Binder variants against chloroplast ribosomal protein bS6c

A methionine, its flexible, greasy side chain projecting from a strand, lay at the heart of this site on small ribosomal subunit protein bS6c from Cyanidiaceae. The starting design was a 79-residue minibinder. Every structure described here, and every gain, loss or tie, came from computation rather than measurement.

Target sequence: MKTQMKKPWIEYELMWLIRPDLNQEEIKKEIEAVMKVLEESRRVQLNGKTTRKLAYKIGKYEEGHYVQMEFDGYGRIVKKLEKYLQVNEKGLRYMILRK

Starting binder sequence: DPNWELLTLLVSPDQMSVRDAAAAARRVARERGMKDVRVREEEPEEEDEDDPDADYGYVTIRRRRNPNFKIPILEALGQ

A model of the two together, with the target as the first chain:
């Protein structure tokens, strides 16, 4: 049993673009789902949510809901988040930044 | 330092090559007329079965302050 739980916490940022046809309650549920995916993290923080026009049209969409979150993690937590976001049909795009 | 900002983008090799992600960042900088943007590519180093962080590549972007750079990158990435 080597090194499973003794990784240093790294600060990450999630930038997440959600389909514009979701209402505020649906967006809230999606944010809560991400927080559930990140339940192993010692800190998850929603920094902001805003609806903006896209600089580049994605499919038929010309706007989207931008969600910015910060979380502490390490590789396994980040992979779990990526797997979830990749199959989530409500998301248009995401990127994860390491701080 | 308020003059420079460092962004480190995680790149999953299953989704996109580090080269392609860096190209997207450079394209956004060029299209937006952003000067003094430096982009570095870091391939995954050594695989550690117990630490999947070792599986990621990185695109490190050093730039002068520009509050809108993250959003255009996000929109330019991906499929």
């Amino acid at each position: 049993m080597k090194t499973q739980m003794k990784k240093p916490w790294i600060e990450y940022e999630l930038m997440w673009l959600i389909r514009p046809d979701l209402n505020q309650e649906e967006i809230k549920k999606e944010i809560e789902a991400v927080m559930k995916v990140l339940e192993e993290s010692r800190r998850v923080q929603l920094n902001g949510k805003t609806t903006r026009k896209l600089a580049y049209k994605i499919g038929k969409y010309e706007e989207g809901h931008y969600v910015q979150m910060e979380f502490d993690g390490y590789g396994r937590i980040v992979k779990k988040l990526e797997k979830y976001l990749q199959v989530n049909e409500k998301g248009l795009r995401y990127m994860i930044l390491r701080k | 330092d308020p003059n420079w900002e460092l962004l480190t983008l995680l790149v999953s090799p299953d989704q996109m090559s580090v080269r392609d992600a860096a190209a997207a960042a450079r394209r956004v900088a060029r299209e937006r007329g952003m000067k003094d943007v430096r982009v570095r590519e870091e391939e995954p180093e050594e695989e550690d079965e117990d630490d999947p962080d070792a599986d990621y590549g990185y695109v490190t972007i050093r730039r002068r302050r520009n509050p809108n750079f993250k959003i255009p990158i996000l929109e330019a990435l991906g499929q």

That methionine was the target's Met95. The binder's first strand paired with target Ile96 and Arg98 beside it, while its second helix lay across target Met95, Tyr66 and Arg93 and reached a loop bearing target Tyr56. A binder loop, carrying a Tyr56 of its own, met the target helix around Lys79 and Glu82. All mutations were in the binder, and the starting design served as the first running best.

Predicted binding strength for the P67Q, P72L variant seemed higher than for the starting design. In the second helix, Pro72 had only grazed target Tyr56, whereas Leu72 rested against it. Leucine offers a ring more nonpolar surface and suits a helix better, which may have helped. Loop position 67 made no lasting contact with either side chain, and its share was unknown. Both mutations were carried forward.

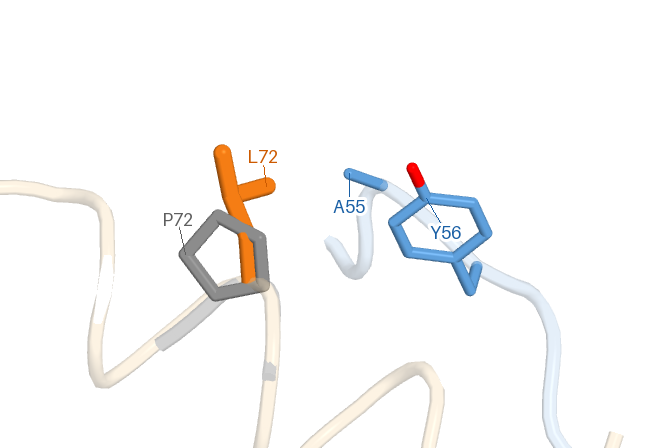
P72L near target Ala55 and Tyr56, with the old side chain gray, the new one orange and target residues blue. Each close-up shows one of several predicted models, with close polar atoms joined by dashes; only those that persist from model to model count as bonds in the text.

With D51G, D55S and I71M, the binder was predicted to bind about as before. The loop mutations removed the salt bridges from Asp51 to target Lys7 and from Asp55 to target Lys79, though Gly51 formed a backbone hydrogen bond with target Gly75. In the second helix, Met71 kept the isoleucine's contacts with target Arg52 and Tyr66 and added a bond from its backbone to Tyr66. Gains and losses may have cancelled, and the running best stood.

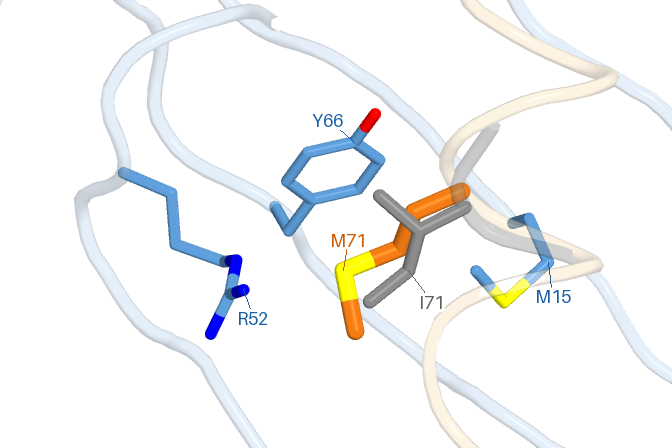
I71M beside target Met15, Arg52 and Tyr66.

It seemed that L9F and D51G, placed in the running best, were unfavorable to predicted binding. On the first strand, Phe9 covered target Met95 and Leu97 just as leucine had. Gly51 gave up the salt bridge to target Lys7, this time with no backbone bond in return. That uncompensated loss was a possible cause, but the mutations were not separated, and the pair was dropped.

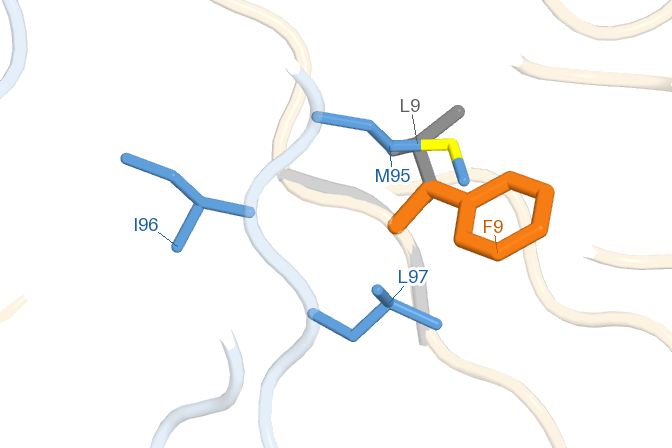
L9F over target Met95, Ile96 and Leu97.

Modelled binding for the L9F, Y58F, I73N variant was far weaker than for the running best. Phe9 again kept its neighbors. On the third strand, Phe58 still lay against target Arg98 but lacked the hydroxyl that had hydrogen-bonded to it. Asn73, in the second helix, brought a polar amide against target Met95, a poor match for a nonpolar side chain. Either could have contributed, and nothing was kept.

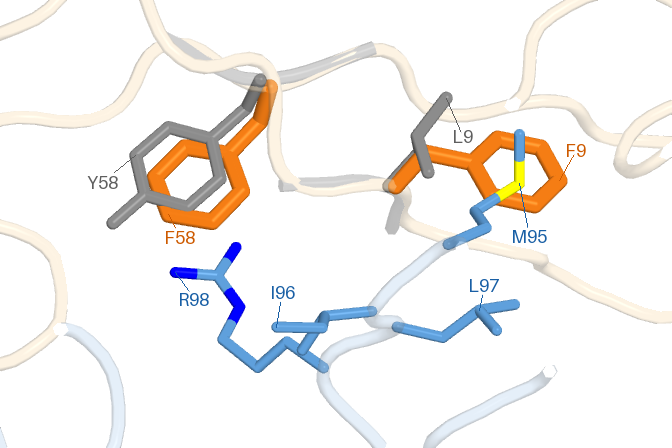
L9F and Y58F with target Met95, Ile96, Leu97 and Arg98.

Carrying D53Q, K70Q and L74F, the binder was expected to bind less readily. Gln53 lost the loop aspartate's hydrogen bond to the backbone of target Gly75. In the second helix, Lys70 had paired its charge with target Glu13 while lying along target Met15, Met95 and Leu97; neutral Gln70 retained only Met15. Phe74 extended the leucine's reach to target Trp16 and Leu17, but the wider contact did not rescue the variant.

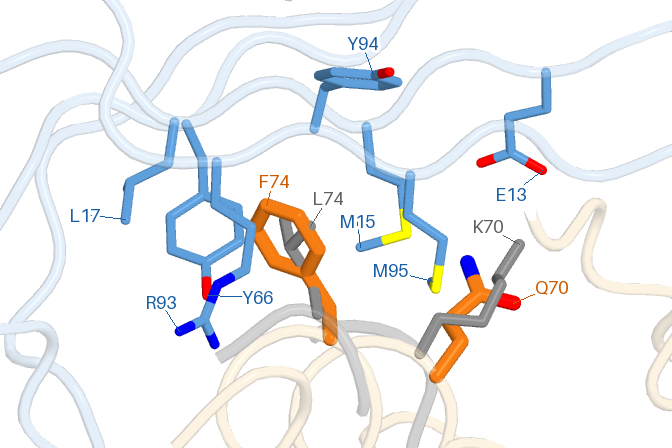
L74F and K70Q among target Glu13, Met15, Leu17, Tyr66, Arg93 and Met95.

In the running best, K70W and E75D appeared strongly unfavorable to computed binding. Trp70 touched target Met15 and Met95 but could not replace the salt bridge to target Glu13. Further along the helix, Glu75 had hydrogen-bonded to the backbone of target Ala55 and Tyr56. The shorter Asp75 kept the Ala55 bond and gained one to target Tyr66, but lost the Tyr56 bond and its own backbone's bond to target Arg93. Keeping the negative charge had not been enough in this pairing.

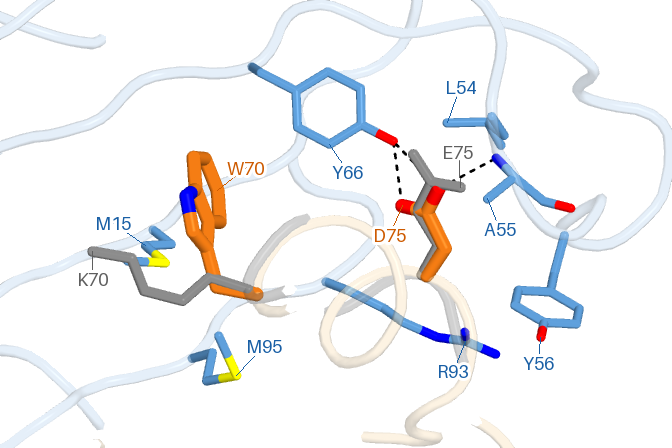
E75D and K70W with target Met15, Ala55, Tyr56, Tyr66, Arg93 and Met95.

Binding strength for the L9F, D50R, K70L variant was predicted to fall below that of the running best. Phe9 kept the usual contacts. In the loop, Arg50 leaned on target Pro8 and lost the backbone bond Asp50 had made to target Lys7. Leu70 retained nonpolar contact with target Met15 and Leu97 but left target Glu13 without its partner, suggesting that the lysine offered more than a greasy stem.

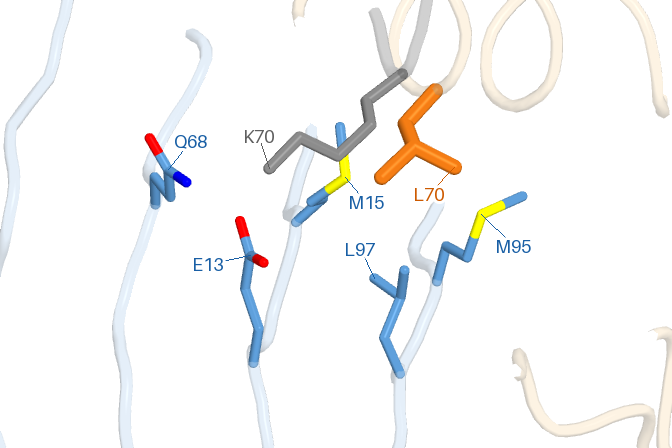
K70L near target Glu13, Met15, Gln68, Met95 and Leu97.

With Q15A and Y56R, the binder was predicted to bind far less readily, and no reliable placement on the target emerged. Both sat in loops: Gln15 had touched target Gln86, and binder Tyr56 had lain against target Val78 and Lys79 while hydrogen-bonding to target Glu82. An arginine there would replace a flat ring with a positive charge beside Lys79, but without a trustworthy structure this remained conjecture.

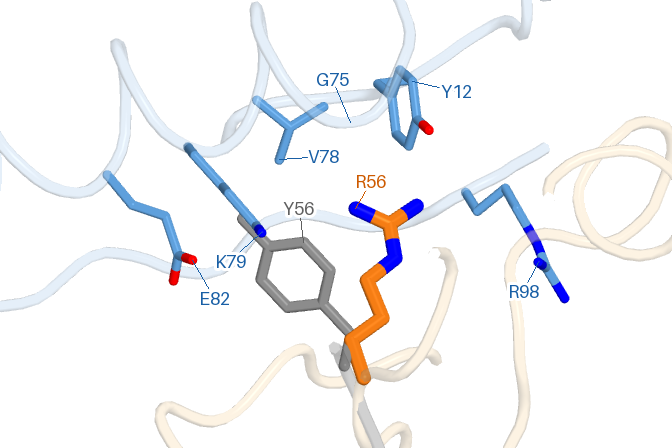
Y56R, laid onto the earlier design's pose, near target Val78, Lys79, Glu82 and Arg98.

L9A and E31W, placed in the running best, seemed highly unfavorable to predicted binding, and this complex was also too uncertain to read. Alanine would leave much less side chain on the first strand to cover target Met95 and Leu97. In the first helix, tryptophan would put a bulky ring where Glu31 had hydrogen-bonded to target Tyr56. The blame could not be divided.

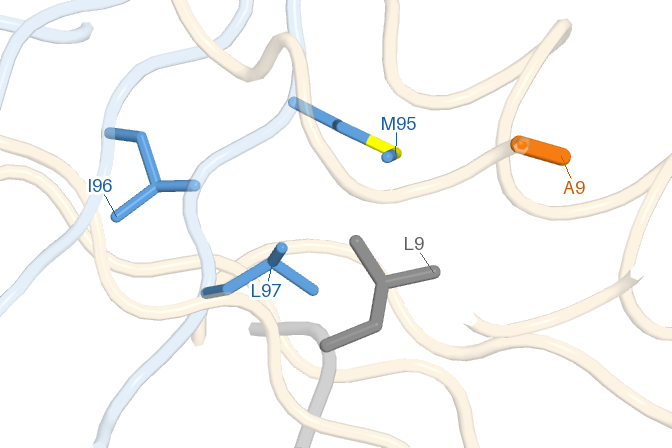
L9A, laid onto the earlier design's pose, over target Met95, Ile96 and Leu97.

Computed binding strength for the Y56I, K70L, E75N variant was lower than for the running best. Binder Ile56 only brushed target Val78 and Glu82, losing the tyrosine's close fit and hydrogen bond. Leu70 again lacked the salt bridge to target Glu13. Asn75 preserved the bonds to the backbone of target Ala55 and Tyr56, though not the one to target Arg93. Each position had surrendered something, so no single cause stood out.

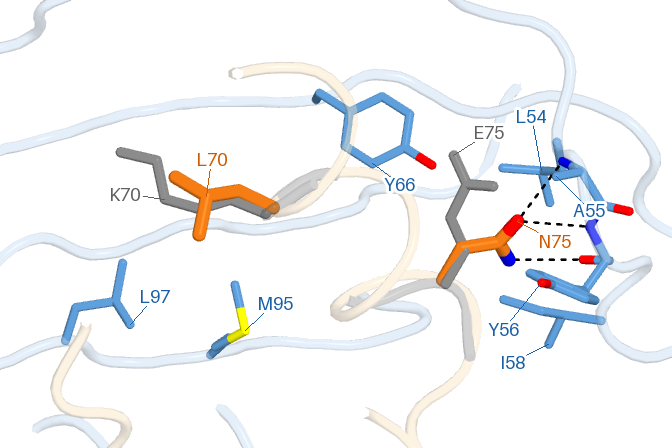
E75N and K70L with target Leu54, Ala55, Tyr56, Tyr66, Met95 and Leu97.

Given L74F, E75I and G78S, the binder was expected to hold the target less readily. Phe74 again spread to target Trp16 and Leu17, and Ser78, in the tail, gained a backbone bond to target Arg93. Ile75 still touched target Leu54 and Tyr56, but a hydrocarbon side chain cannot bond to that loop's backbone. Binder Glu31 also lost its bond to target Tyr56. These polar losses plausibly outweighed the added contact.

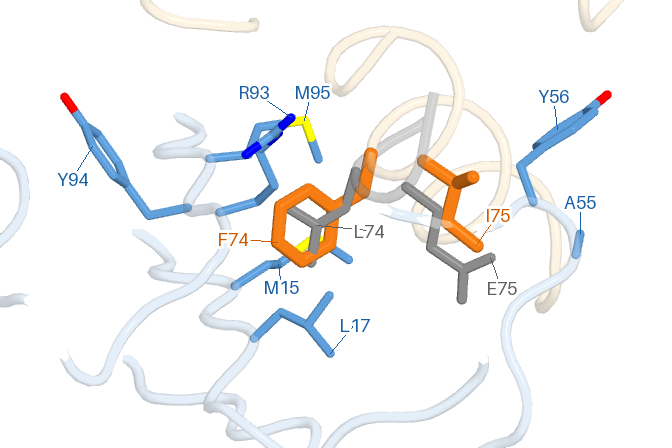
L74F and E75I among target Met15, Leu17, Ala55, Tyr56, Arg93 and Met95.

It seemed that S12P, R32A and D53G together were inconsequential for predicted binding. Pro12, just past the first strand, settled against target Glu82, which serine had hardly reached. Ala32 removed only a glancing contact between the first helix and target Ala55 and Tyr56. Gly53 lost the bond to the backbone of target Gly75, but binder Asp51 took it over, perhaps explaining the tie. The running best was unchanged.

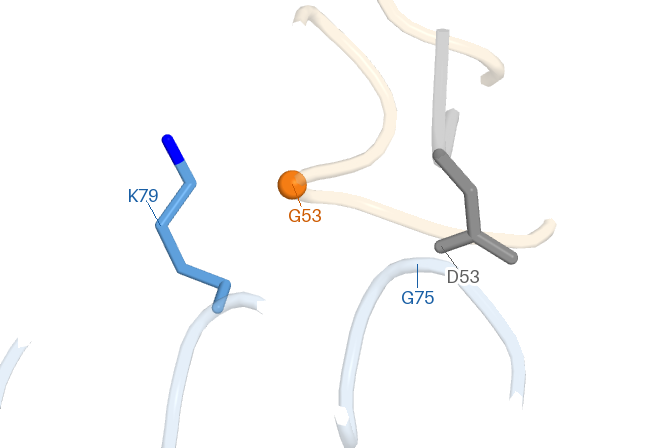
D53G near target Gly75 and Lys79, with the old binder laid onto the new pose.

Predicted binding strength for the L9F, A21F, I71M variant was higher than for the running best. Phe9 stayed over target Met95 and Leu97, and Phe21, in the first helix, just reached Met95. As in the earlier I71M variant, the backbones of Met71 and Leu74 bonded to target Tyr66 and Arg93, respectively. Since L9F and I71M had both appeared without a gain, the benefit may have come from Phe21 or from the combination. All three were carried forward.

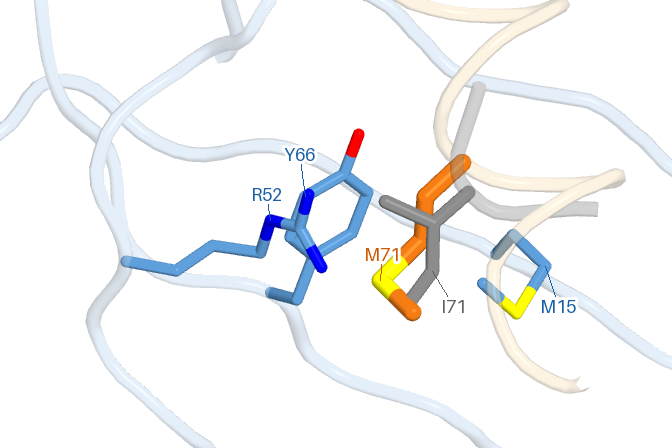
I71M against target Met15, Arg52 and Tyr66.

With F21I and P52R, the binder was modelled as binding far less readily. Ile21 actually made firmer contact with target Met95. Pro52 had fitted against target Gly75 and Lys79, whereas Arg52 scarcely touched Gly75. Trading a rigid loop residue for a positive one near target Arg76 and Lys79 could have been costly, though the contacts alone did not explain so large a drop.

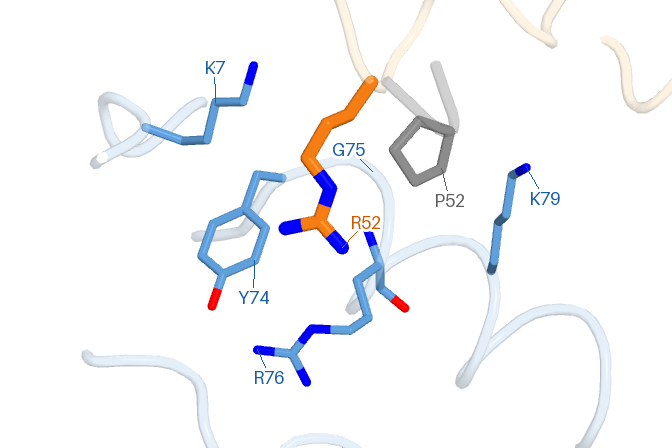
P52R near target Lys7, Tyr74, Gly75, Arg76 and Lys79.

Placed in the running best, W4F, S12F and D51G appeared favorable to predicted binding. Ser12 had only skimmed target Glu82, but Phe12 lay against target Val78, Glu82 and Ile96, covering a largely nonpolar patch between helix and strand. Neither position 4, on the first strand, nor loop position 51 had a lasting contact before or after, although binder Glu49 gained a salt bridge to target Arg98. Phe12 was the likeliest contributor, without being isolated. All three were carried forward.

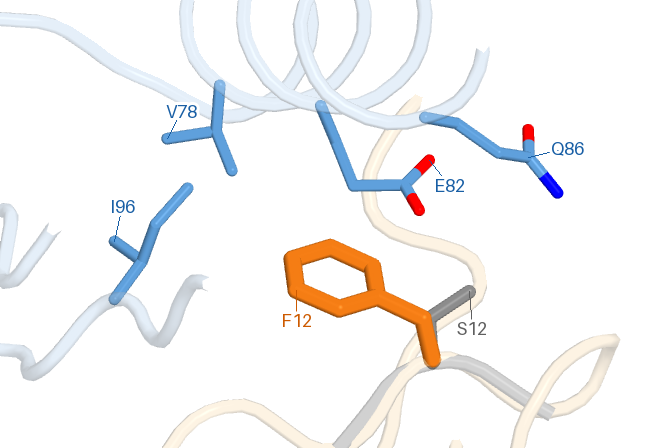
S12F with target Val78, Glu82, Gln86 and Ile96.

Binding for the A24L, D53G, F69H variant was computed to be weaker than for the running best. Gly53 lost the aspartate's contact with target Arg76. Positions 24 and 69, in the first and second helices, stayed clear of the target, yet the backbone bonds from binder Met71 and Leu74 disappeared. D53G had been tolerated in an earlier combination, so an indirect shift of the second helix was a possible explanation.

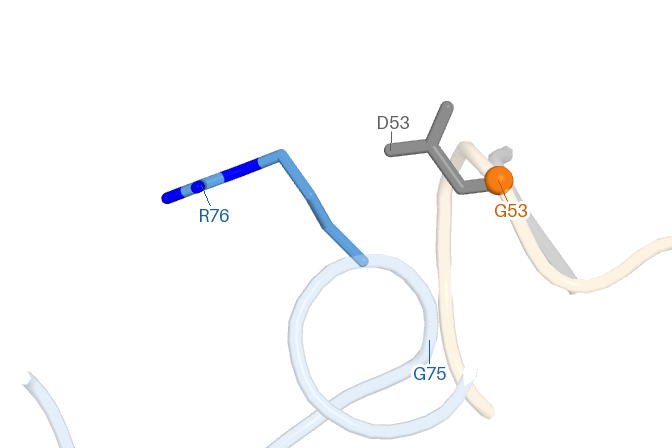
D53G beside target Gly75 and Arg76.

With F12K, Y58R and Q79Y, the binder was predicted to bind less readily. Lys12 gained a salt bridge to target Glu82 but uncovered target Val78 and Ile96. Arg58 put a positive charge beside target Arg98, where tyrosine had rested. At the binder's tip, Tyr79 contacted target Tyr94, with a backbone bond, in place of the glutamine's contact with target Tyr56. Lost nonpolar cover and charge repulsion probably outweighed the new bonds.

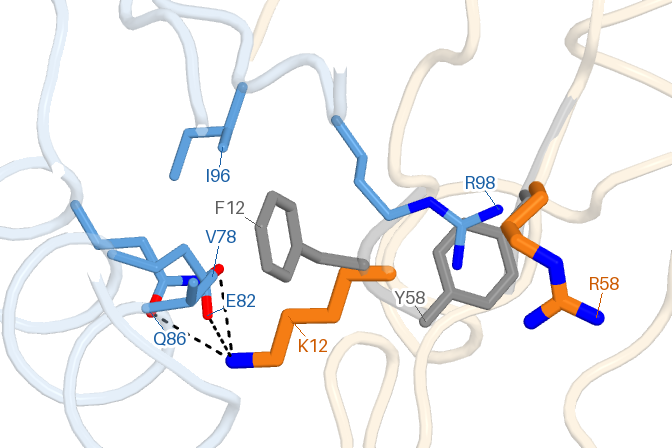
F12K and Y58R with target Val78, Glu82, Gln86, Ile96 and Arg98.

It seemed that F12G, Q15R and E49D, placed in the running best, were unfavorable to predicted binding. Gly12 lost all the phenylalanine's contacts. Gln15 had hydrogen-bonded to target Glu82 and Tyr94, while Arg15 engaged only Tyr94. Asp49, shorter than glutamate, no longer bridged to target Arg98. The result fitted a role for the ring at position 12, though the other losses could also have mattered.

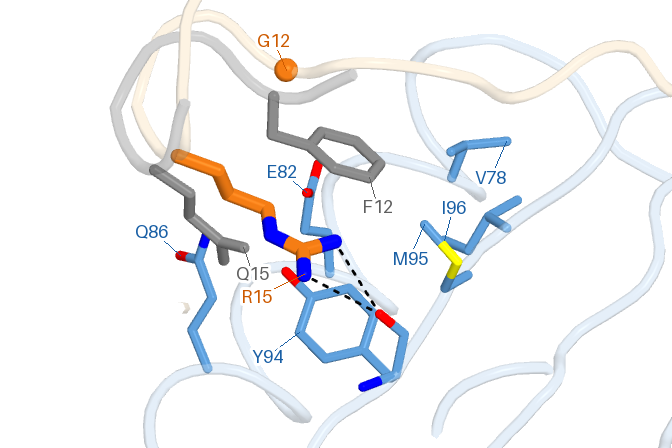
Q15R and F12G near target Val78, Glu82, Gln86, Tyr94 and Ile96.

The best design overall carried W4F, L9F, S12F, A21F, D51G, P67Q, I71M and P72L. Its predicted binding was far better than that of the starting design, and its interface was modelled with confidence.

Final binder sequence: DPNFELLTFLVFPDQMSVRDFAAAARRVARERGMKDVRVREEEPEEEDEDGPDADYGYVTIRRRRNQNFKMLILEALGQ

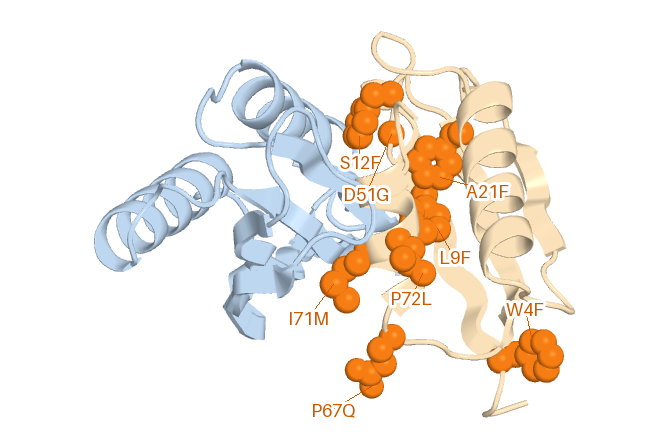
The whole final complex, with the target pale blue, the binder pale orange and side chains that differ from the start as orange spheres.

The predictions favored a binder that paired backbone to backbone, through Thr8 and Leu10, with target Arg98 and Ile96, and covered the nearby nonpolar surface. That meant a large hydrophobic residue at binder position 9 over target Met95 and Leu97, phenylalanine at 12 against target Val78 and Ile96, and leucine at 74 against target Tyr66 and Met95. Methionine at 71 suited target Arg52 and Tyr66, though its separate benefit was unproven.

Around that core, they favored lysine at binder position 70 for target Glu13, glutamate at 75 for the target loop at Ala55, tyrosines at 56 and 58 for the target helix and Arg98, and an acidic loop facing target Lys79 and Arg98. Variants fared worse when they replaced those lysine, glutamate or tyrosine residues, enlarged Leu74, stripped the side chain at 9 or 12, or put arginine at binder position 50, 52, 56 or 58, facing this basic region. Because mutations always came in groups, these preferences were inferences from combinations.